Nanobody variants against a Sphingomonadaceae chemotaxis protein

The target is a chemotaxis protein from Sphingomonadaceae: MSELDPLAAPLQAALAAELRDIRGLLERLELVLVGDAHFAANYLHELQAFDLVAQHVDEIARVLDRLSSRMTAHAAIEPVRLGAVQDGLRRALAQAG

The starting nanobody, numbered sequentially rather than by an antibody scheme: EVQLVESGGGVVQPGGSLRLSCAASGSISSYSVVAWYRQAPGKQRELVALIMRRGASNSADSVKGRFTISRVNAKDTVYLQMNSLRPEDTALYYCYMSRVFDFEEDEYWGQGTLVTVSS

The predicted pose of the binder on its target:
């Protein structure tokens, strides 16, 4: 009895692609906000938060790509650079096992 | 933490050019916002130019078209190219970097480099 779903890898790749589309929309919005001199001068904190959201989206997409390439779950999360994301993913794996 | 050291300031004639550099003691690739601020005597510190991690950039209206910010993450260095300098550009110029790390804000300021535009 196989515990692996043969559709999991293509689904993971498709989800990563959707997340990259979302990151692209965020990137275009960032350009608009930075290009507004009033916003750039007065809402620096919000620009930082916006960039953090984009980073989370990108990290999750990269994990999905690694999983779709048949890396183990622990190996797939090891390259994650955002510590809070990595720790959350590690906790999820520990709870499952 | 990260220390920022500015250089490139000095005395220049009106219409001249300077390039300010800001060397970081650690990696700058993780910083969401990298910027230059300036403070003239008796005035509040003001944003001069900023550049985001992903490359989106802008500059203050007072310097638009004359100043260009860039960041070279591989060198952990930020630049401000200042052209067509005017006496009103005289100020102490500060390098600034900030990020949100694990939902906590880190921000760092350099000590400043003086730019004097005079005949």
């Amino acid at each position: 009895m196989s515990e692996l779903d043969p559709l999991a890898a293509p689904l993971q790749a498709a989800l990563a692609a959707e997340l990259r589309d979302i990151r692209g929309l965020l990137e275009r919005l960032e350009l608009v906000l930075v290009g507004d001199a009033h916003f750039a001068a007065n809402y620096l904190h919000e620009l930082q938060a916006f960039d953090l959201v984009a980073q989370h989206v990108d990290e999750i997409a990269r994990v999905l790509d690694r999983l779709s390439s048949r890396m183990t779950a622990h190996a797939a999360i090891e390259p994650v650079r955002l510590g809070a994301v990595q720790d959350g993913l590690r906790r999820a794996l520990a709870q499952a096992g | 933490e990260v220390q920022l050291v500015e250089s490139g300031g000095g005395v220049v004639q009106p219409g001249g050019s300077l390039r300010l550099s800001c060397a970081a003691s650690g990696s700058i690739s993780s910083y969401s916002v990298v910027a230059w601020y300036r403070q003239a005597p008796g005035k509040q510190r003001e944003l001069v130019a900023l550049i985001m991690r992903r490359g989106a950039s802008n500059s203050a209206d007072s310097v638009k078209g004359r100043f260009t910010i860039s960041r070279v993450n591989a060198k952990d260095t930020v630049y401000l190219q200042m052209n067509s300098l005017r006496p009103e550009d005289t100020a102490l110029y500060y390098c600034y970097m900030s990020r949100v790390f694990d939902f906590e804000e880190d921000e760092y300021w350099g000590q400043g480099t003086l730019v004097t535009v005079s005949s």

All structures and binding outcomes here are computed predictions, and none has been measured.

Variant 1. Changing the binder's serine 32 to threonine in CDR1 and serine 98 to leucine in CDR3 is predicted to match the starting design. Thr32 keeps serine's packing against target Gln48 and Asp51 and its hydrogen bond to Asp51, as suits another small hydroxyl side chain. Leu98 trades a hydrogen bond to Gln48 for packing against it and target His45. The starting design remains the parent, meaning the best design so far, from which each variant is made.

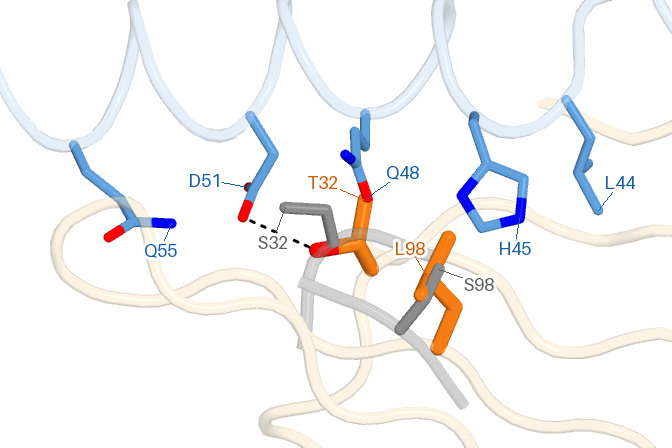
Serine 32 to threonine and serine 98 to leucine, with old side chains gray, new ones orange, and target residues including His45, Gln48 and Asp51 blue. These views use one predicted model apiece and draw its polar contacts as dashes; some don't hold up in repeat predictions, and the text doesn't count them.

Variant 2. Arginine 54 to glycine, in CDR2, is predicted to be affinity-neutral. Arg54 forms a salt bridge with target Glu27 but also lies near the positive charge of target Arg23, whereas glycine makes no lasting contact. Losing an attraction and a repulsion together may roughly cancel.

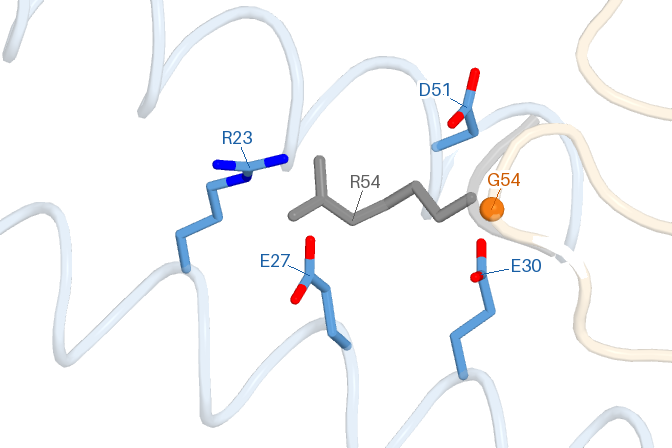
Arginine 54 to glycine, with target Arg23, Glu27 and Glu30.

Variant 3. Arginine 54 to asparagine, with glutamate 105 to valine in CDR3, is expected to leave the strength of the complex unchanged. Asn54 hydrogen-bonds to target Glu30 in place of the Glu27 salt bridge. Val105 loses glutamate's hydrogen bond and packing with target His45 and only grazes Gln48. New contacts elsewhere, including binder Phe101 against target Leu82, may offset that loss.

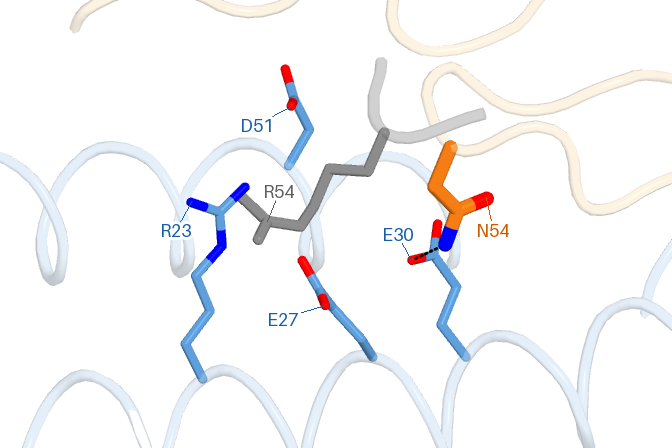
Arginine 54 to asparagine, with target Arg23, Glu27 and Glu30.

Variant 4. After arginine 54 to tyrosine, the modelled interface is plausibly as stable as before. The ring rests against target Glu27, without arginine's salt bridge or its like-charge encounter with target Arg23. Position 54 appears to accept very different side chains.

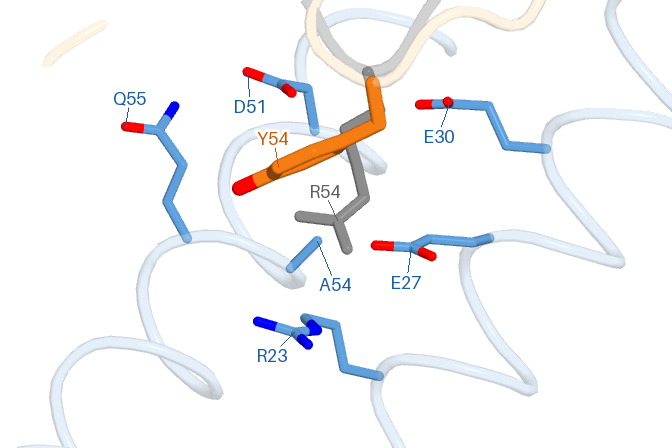
Arginine 54 to tyrosine, with target Arg23, Glu27 and Glu30.

Variant 5. For serine 57 to arginine, in CDR2, we would expect binding on par with the parent's. Both side chains only brush target Val34, so the added charge finds no partner. Binder Asp102 gains a hydrogen bond to the backbone of target Gly83, with no evident benefit.

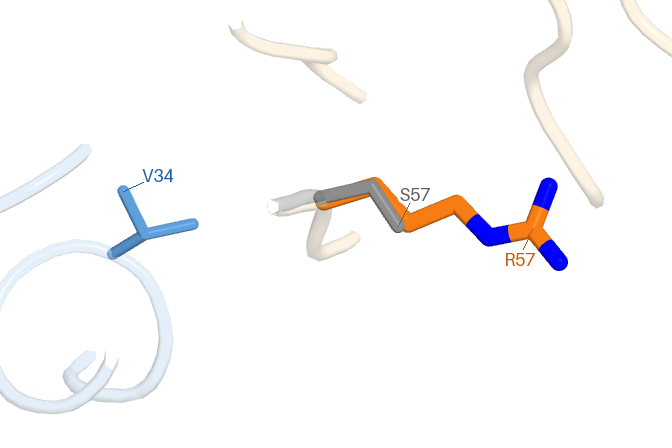
Serine 57 to arginine, with target Val34.

Variant 6. Arginine 53 to leucine in CDR2, with tyrosine 96 to asparagine in CDR3, produces looser predicted binding than the parent's. In the parent, Arg53 forms a salt bridge with target Asp51 and a hydrogen bond to Gln55, while Tyr96 lies against target Leu44. The variant cannot be placed reliably on the target, so its contacts are unknown. Losing the charge pair, the aromatic packing or both could be responsible, and neither substitution is kept.

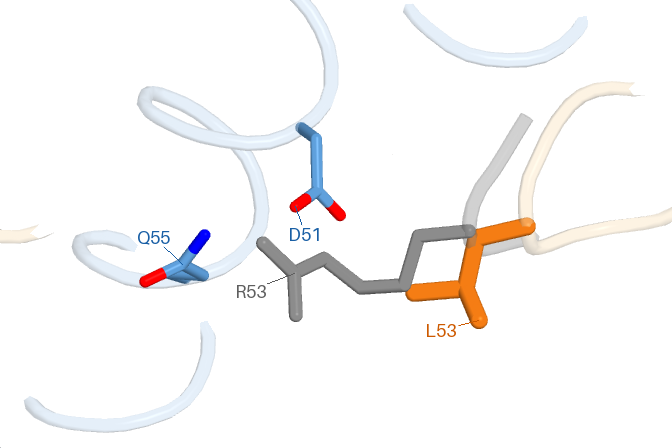
Arginine 53 to leucine, with target Asp51 and Gln55.

Variant 7. Serine 32 to tyrosine, with asparagine 58 to tryptophan in CDR2, is predicted to underperform the parent. Ser32 normally hydrogen-bonds to target Asp51, and Asn58 to the backbone of target Val34 and Gly35. Large rings may not fit where these short polar groups approach so closely. With no trustworthy model of the bound variant, neither substitution can be singled out, and both are dropped.

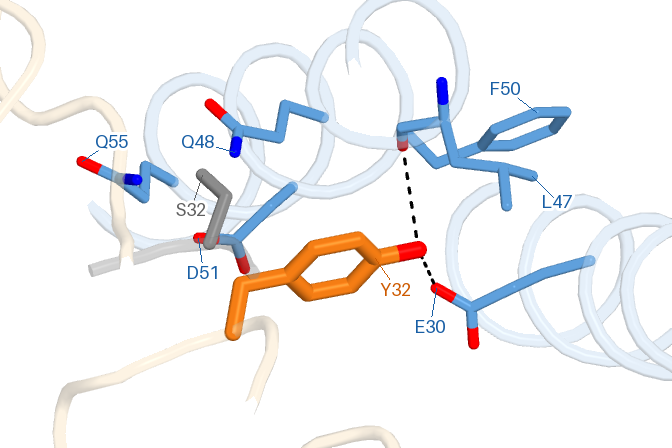
Serine 32 to tyrosine, with target Leu47, Gln48 and Asp51.

Variant 8. Serine 98 to alanine and aspartate 102 to glycine, both in CDR3, are together computed to be affinity-neutral. Ala98 gives up the hydrogen bond to target Gln48, and Gly102 loses aspartate's contact with target Ala84. Meanwhile, binder Val33 reaches Gln48 and binder Phe101 meets target Leu82. The lost contacts seem either minor or replaceable.

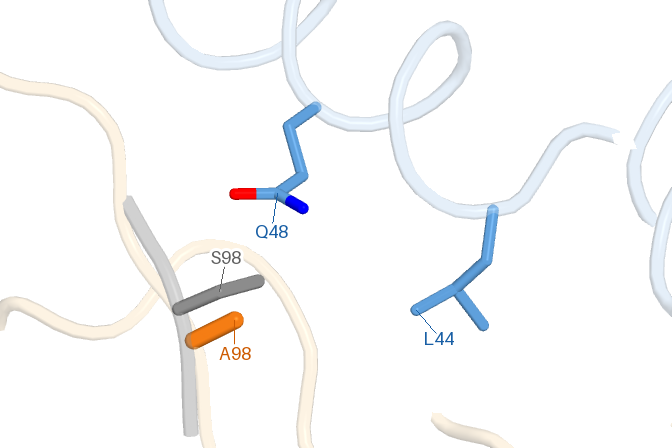
Serine 98 to alanine, with target Leu44 and Gln48.

Variant 9. Glutamate 105 to serine is expected to leave the complex about as strong as the parent's. The shorter side chain loses the hydrogen bond to target His45 and only skims His45 and Gln48. Like the valine in variant 3, it suggests that glutamate contributes little here overall.

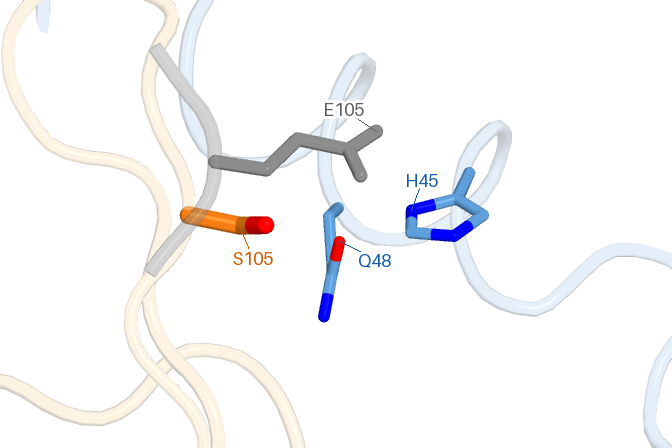
Glutamate 105 to serine, with target His45 and Gln48.

Variant 10. With aspartate 102 to asparagine, the predicted interface is plausibly just as stable. The neutral amide holds no persistent contact, where aspartate touches target Ala84. This agrees with the glycine in variant 8: a negative charge seems unnecessary here. The parent is still the starting design.

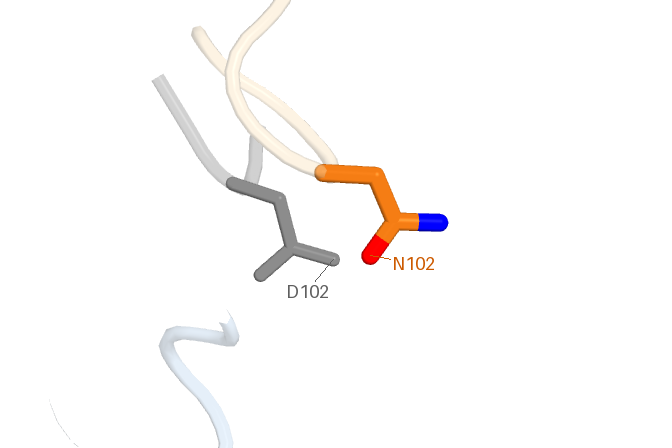
Aspartate 102 to asparagine, with the old binder laid onto the new pose and no target residue near enough to draw.

Variant 11. For valine 33 to alanine in CDR1, with arginine 54 to serine, we would expect stronger binding than the parent's. Ala33 still touches target Leu44. Ser54 hydrogen-bonds to target Glu30, shedding both the Glu27 salt bridge and the proximity to Arg23. In CDR3, the Val100 backbone bonds to target Gln55, Phe101 meets target Leu82, and Asp102 bonds to the backbone of target Gly83. Smaller side chains may let the binder settle better, but variant 3 makes several of these contacts without a gain, so they are an incomplete explanation. Neither substitution can be credited alone, and both enter the new parent.

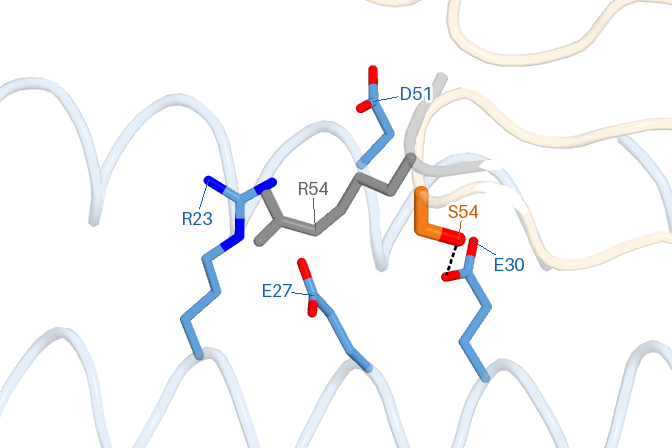
Arginine 54 to serine, with target Arg23, Glu27 and Glu30.

Variant 12. Glutamate 105 to tyrosine produces tighter predicted binding than the parent's. A hydrogen bond to target His45 gives way to packing against both His45 and Gln48. Binder Ala33 also reaches Gln48, and binder Phe101 reaches target Arg81. Since valine and serine bring no gain in the earlier parent, the benefit probably comes from the broad ring rather than simply from removing a charge. Tyr105 is carried forward.

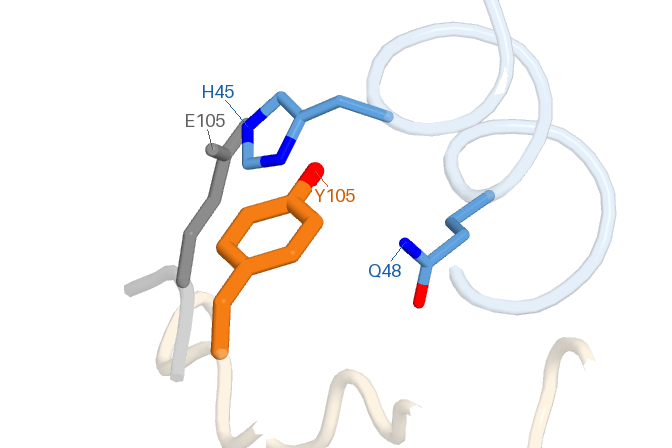
Glutamate 105 to tyrosine, with target His45 and Gln48.

Variant 13. Phenylalanine 103 to tyrosine, in CDR3, is predicted to match the parent. Either ring lies against target Leu52 and His56, and the new hydroxyl adds a hydrogen bond to His56. Such a bond replaces bonds to water, which may explain why it adds so little. Phe103 stays.

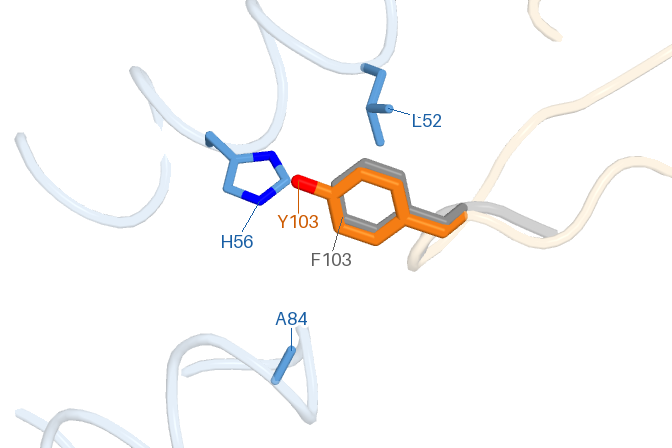
Phenylalanine 103 to tyrosine, with target Leu52, His56 and Ala84.

Variant 14. Arginine 53 to lysine, with serine 98 to glycine, is predicted to be affinity-enhancing. Lys53 preserves the salt bridge to target Asp51 and adds packing against it. Gly98 loses serine's hydrogen bond to target Gln48, but binder Tyr96 now supplies one, and binder Met52 gains contact with Gln48 as Tyr105 loses it. Removing the serine side chain may make room for this rearrangement, although the two substitutions are not tested separately. Both join the parent.

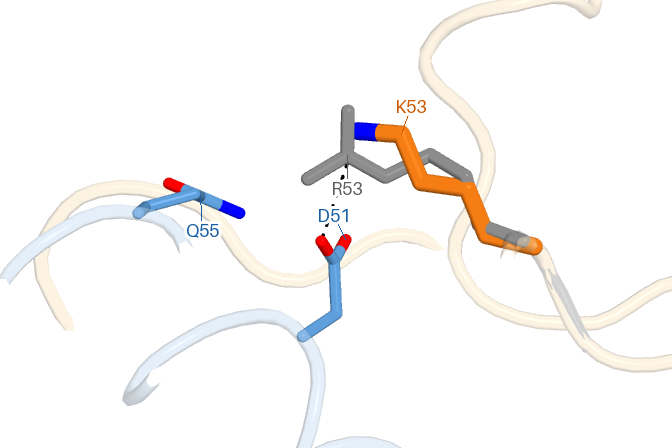
Arginine 53 to lysine, with target Asp51 and Gln55.

Variant 15. After serine 32 to leucine and serine 57 to leucine, the modelled interface is plausibly far less stable. Leu32 still touches target Gln48 and Asp51 but cannot hydrogen-bond to the carboxylate. Binder Ala33 and Met52 lose their packing with Gln48, and binder Lys53 its packing with Asp51. Leu57, like serine, hardly meets target Val34. Position 32 is therefore the likelier cause, since covering a charged group with a nonpolar side chain is usually costly. The parent is retained.

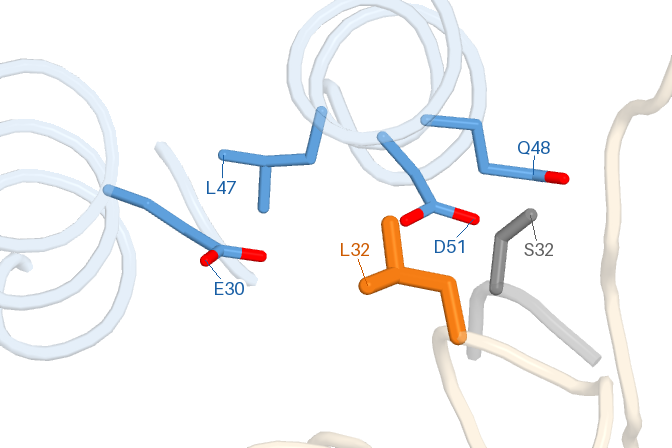
Serine 32 to leucine, with target Leu47, Gln48 and Asp51.

Variant 16. For serine 57 to alanine, we would expect binding on par with the parent's. Contact with target Val34 is marginal before and after. Tolerance of both alanine and arginine here supports, without proving, the idea that Leu32 drives the loss in variant 15.

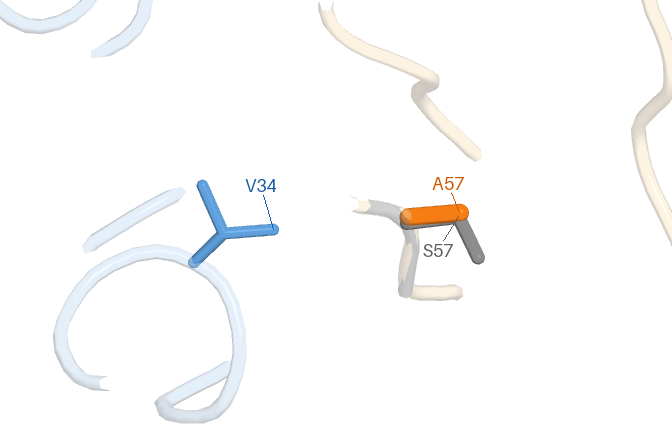
Serine 57 to alanine, with target Val34.

Variant 17. Asparagine 58 to threonine, with phenylalanine 101 to tyrosine in CDR3, produces predicted binding equivalent to the parent's. Thr58 keeps the hydrogen bond to the backbone of target Val34 but loses the bond to Gly35 and the contact with Ala37. Tyr101 stays against target Leu82 and exchanges packing with target Arg81 for a bond to its backbone. Both substitutions preserve the character of the side chain, which may be enough.

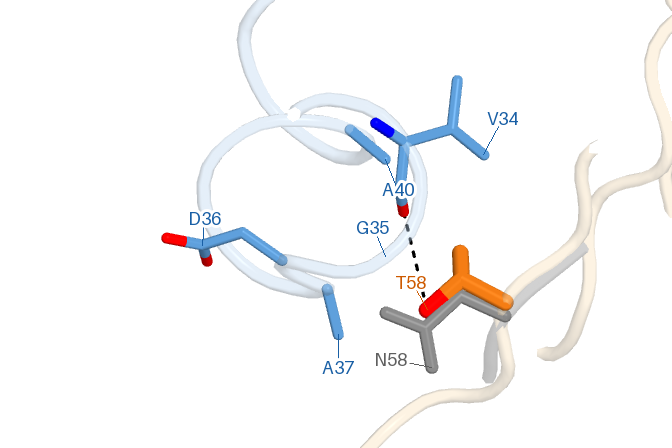
Asparagine 58 to threonine, with target Val34, Gly35 and Ala37.

Variant 18. Serine 29 to alanine, in CDR1, is computed to bind about as well as the parent. Neither residue makes a sustained contact with the target, so the hydroxyl presumably has little to contribute.

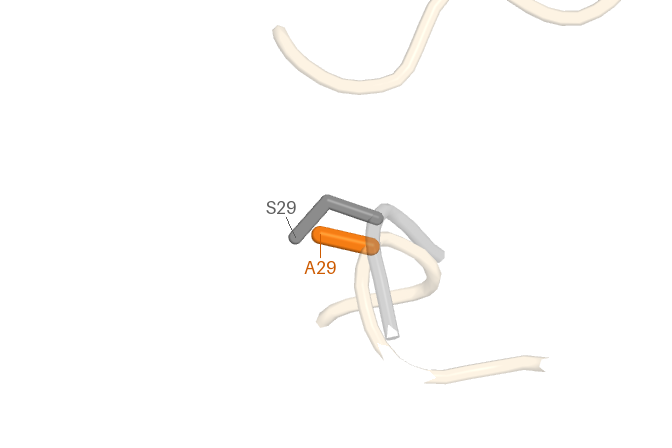
Serine 29 to alanine, with no target residue near enough to draw.

Variant 19. Lysine 53 to arginine, with phenylalanine 103 to glutamate, is predicted to match the parent. Arg53 keeps both the salt bridge and the packing with target Asp51. Glu103 still touches target Leu52 but loses His56. Either positive residue seems to serve at position 53, hinting that Gly98 matters more in variant 14, though the accompanying substitution leaves this uncertain. The parent is unchanged.

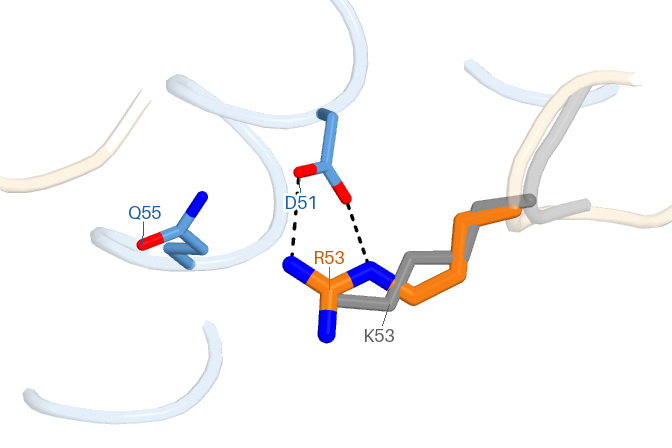
Lysine 53 to arginine, with target Asp51 and Gln55.

The best design overall is variant 14, which is predicted to bind far better than the starting nanobody. It carries valine 33 to alanine, arginine 53 to lysine, arginine 54 to serine, serine 98 to glycine and glutamate 105 to tyrosine.

Its sequence is: EVQLVESGGGVVQPGGSLRLSCAASGSISSYSAVAWYRQAPGKQRELVALIMKSGASNSADSVKGRFTISRVNAKDTVYLQMNSLRPEDTALYYCYMGRVFDFEYDEYWGQGTLVTVSS

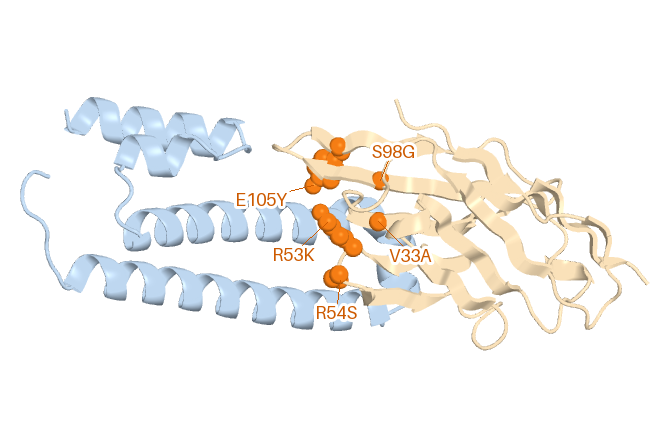
The whole final complex, with the target pale blue, the binder pale orange and the side chains that differ from the start as orange spheres.

Against this target, the predictions favor a binder that gives target Asp51 polar partners: a small hydroxyl side chain at binder position 32 and a positive charge at 53. Around target Leu44, His45 and Gln48, they favor tyrosines at binder positions 96 and 105. They also favor small residues at 33, 54 and 98, although each of those gains comes as part of a pair. A short polar side chain at 58 suits the target backbone near Val34.

The rest of the modelled interface is largely packing. Binder Val100, Phe101 and Phe103 cover target Leu52, His56 and Leu82, though the ring at 103 appears replaceable. Binder Leu47, Leu50, Met52 and Ala56 also lie against the target helices, but their importance is untested. Binder positions 29, 57 and 102 appear to offer little to gain.

The predictions argue against bulky or nonpolar residues at 32, a large ring at 58, and removing the charge at 53 or the ring at 96, with the caution that each warning rests on a double substitution. An extra hydrogen bond does not by itself ensure better predicted binding. The favored designs keep Asp51 satisfied while improving the fit around His45 and Gln48 on the same stretch of the target.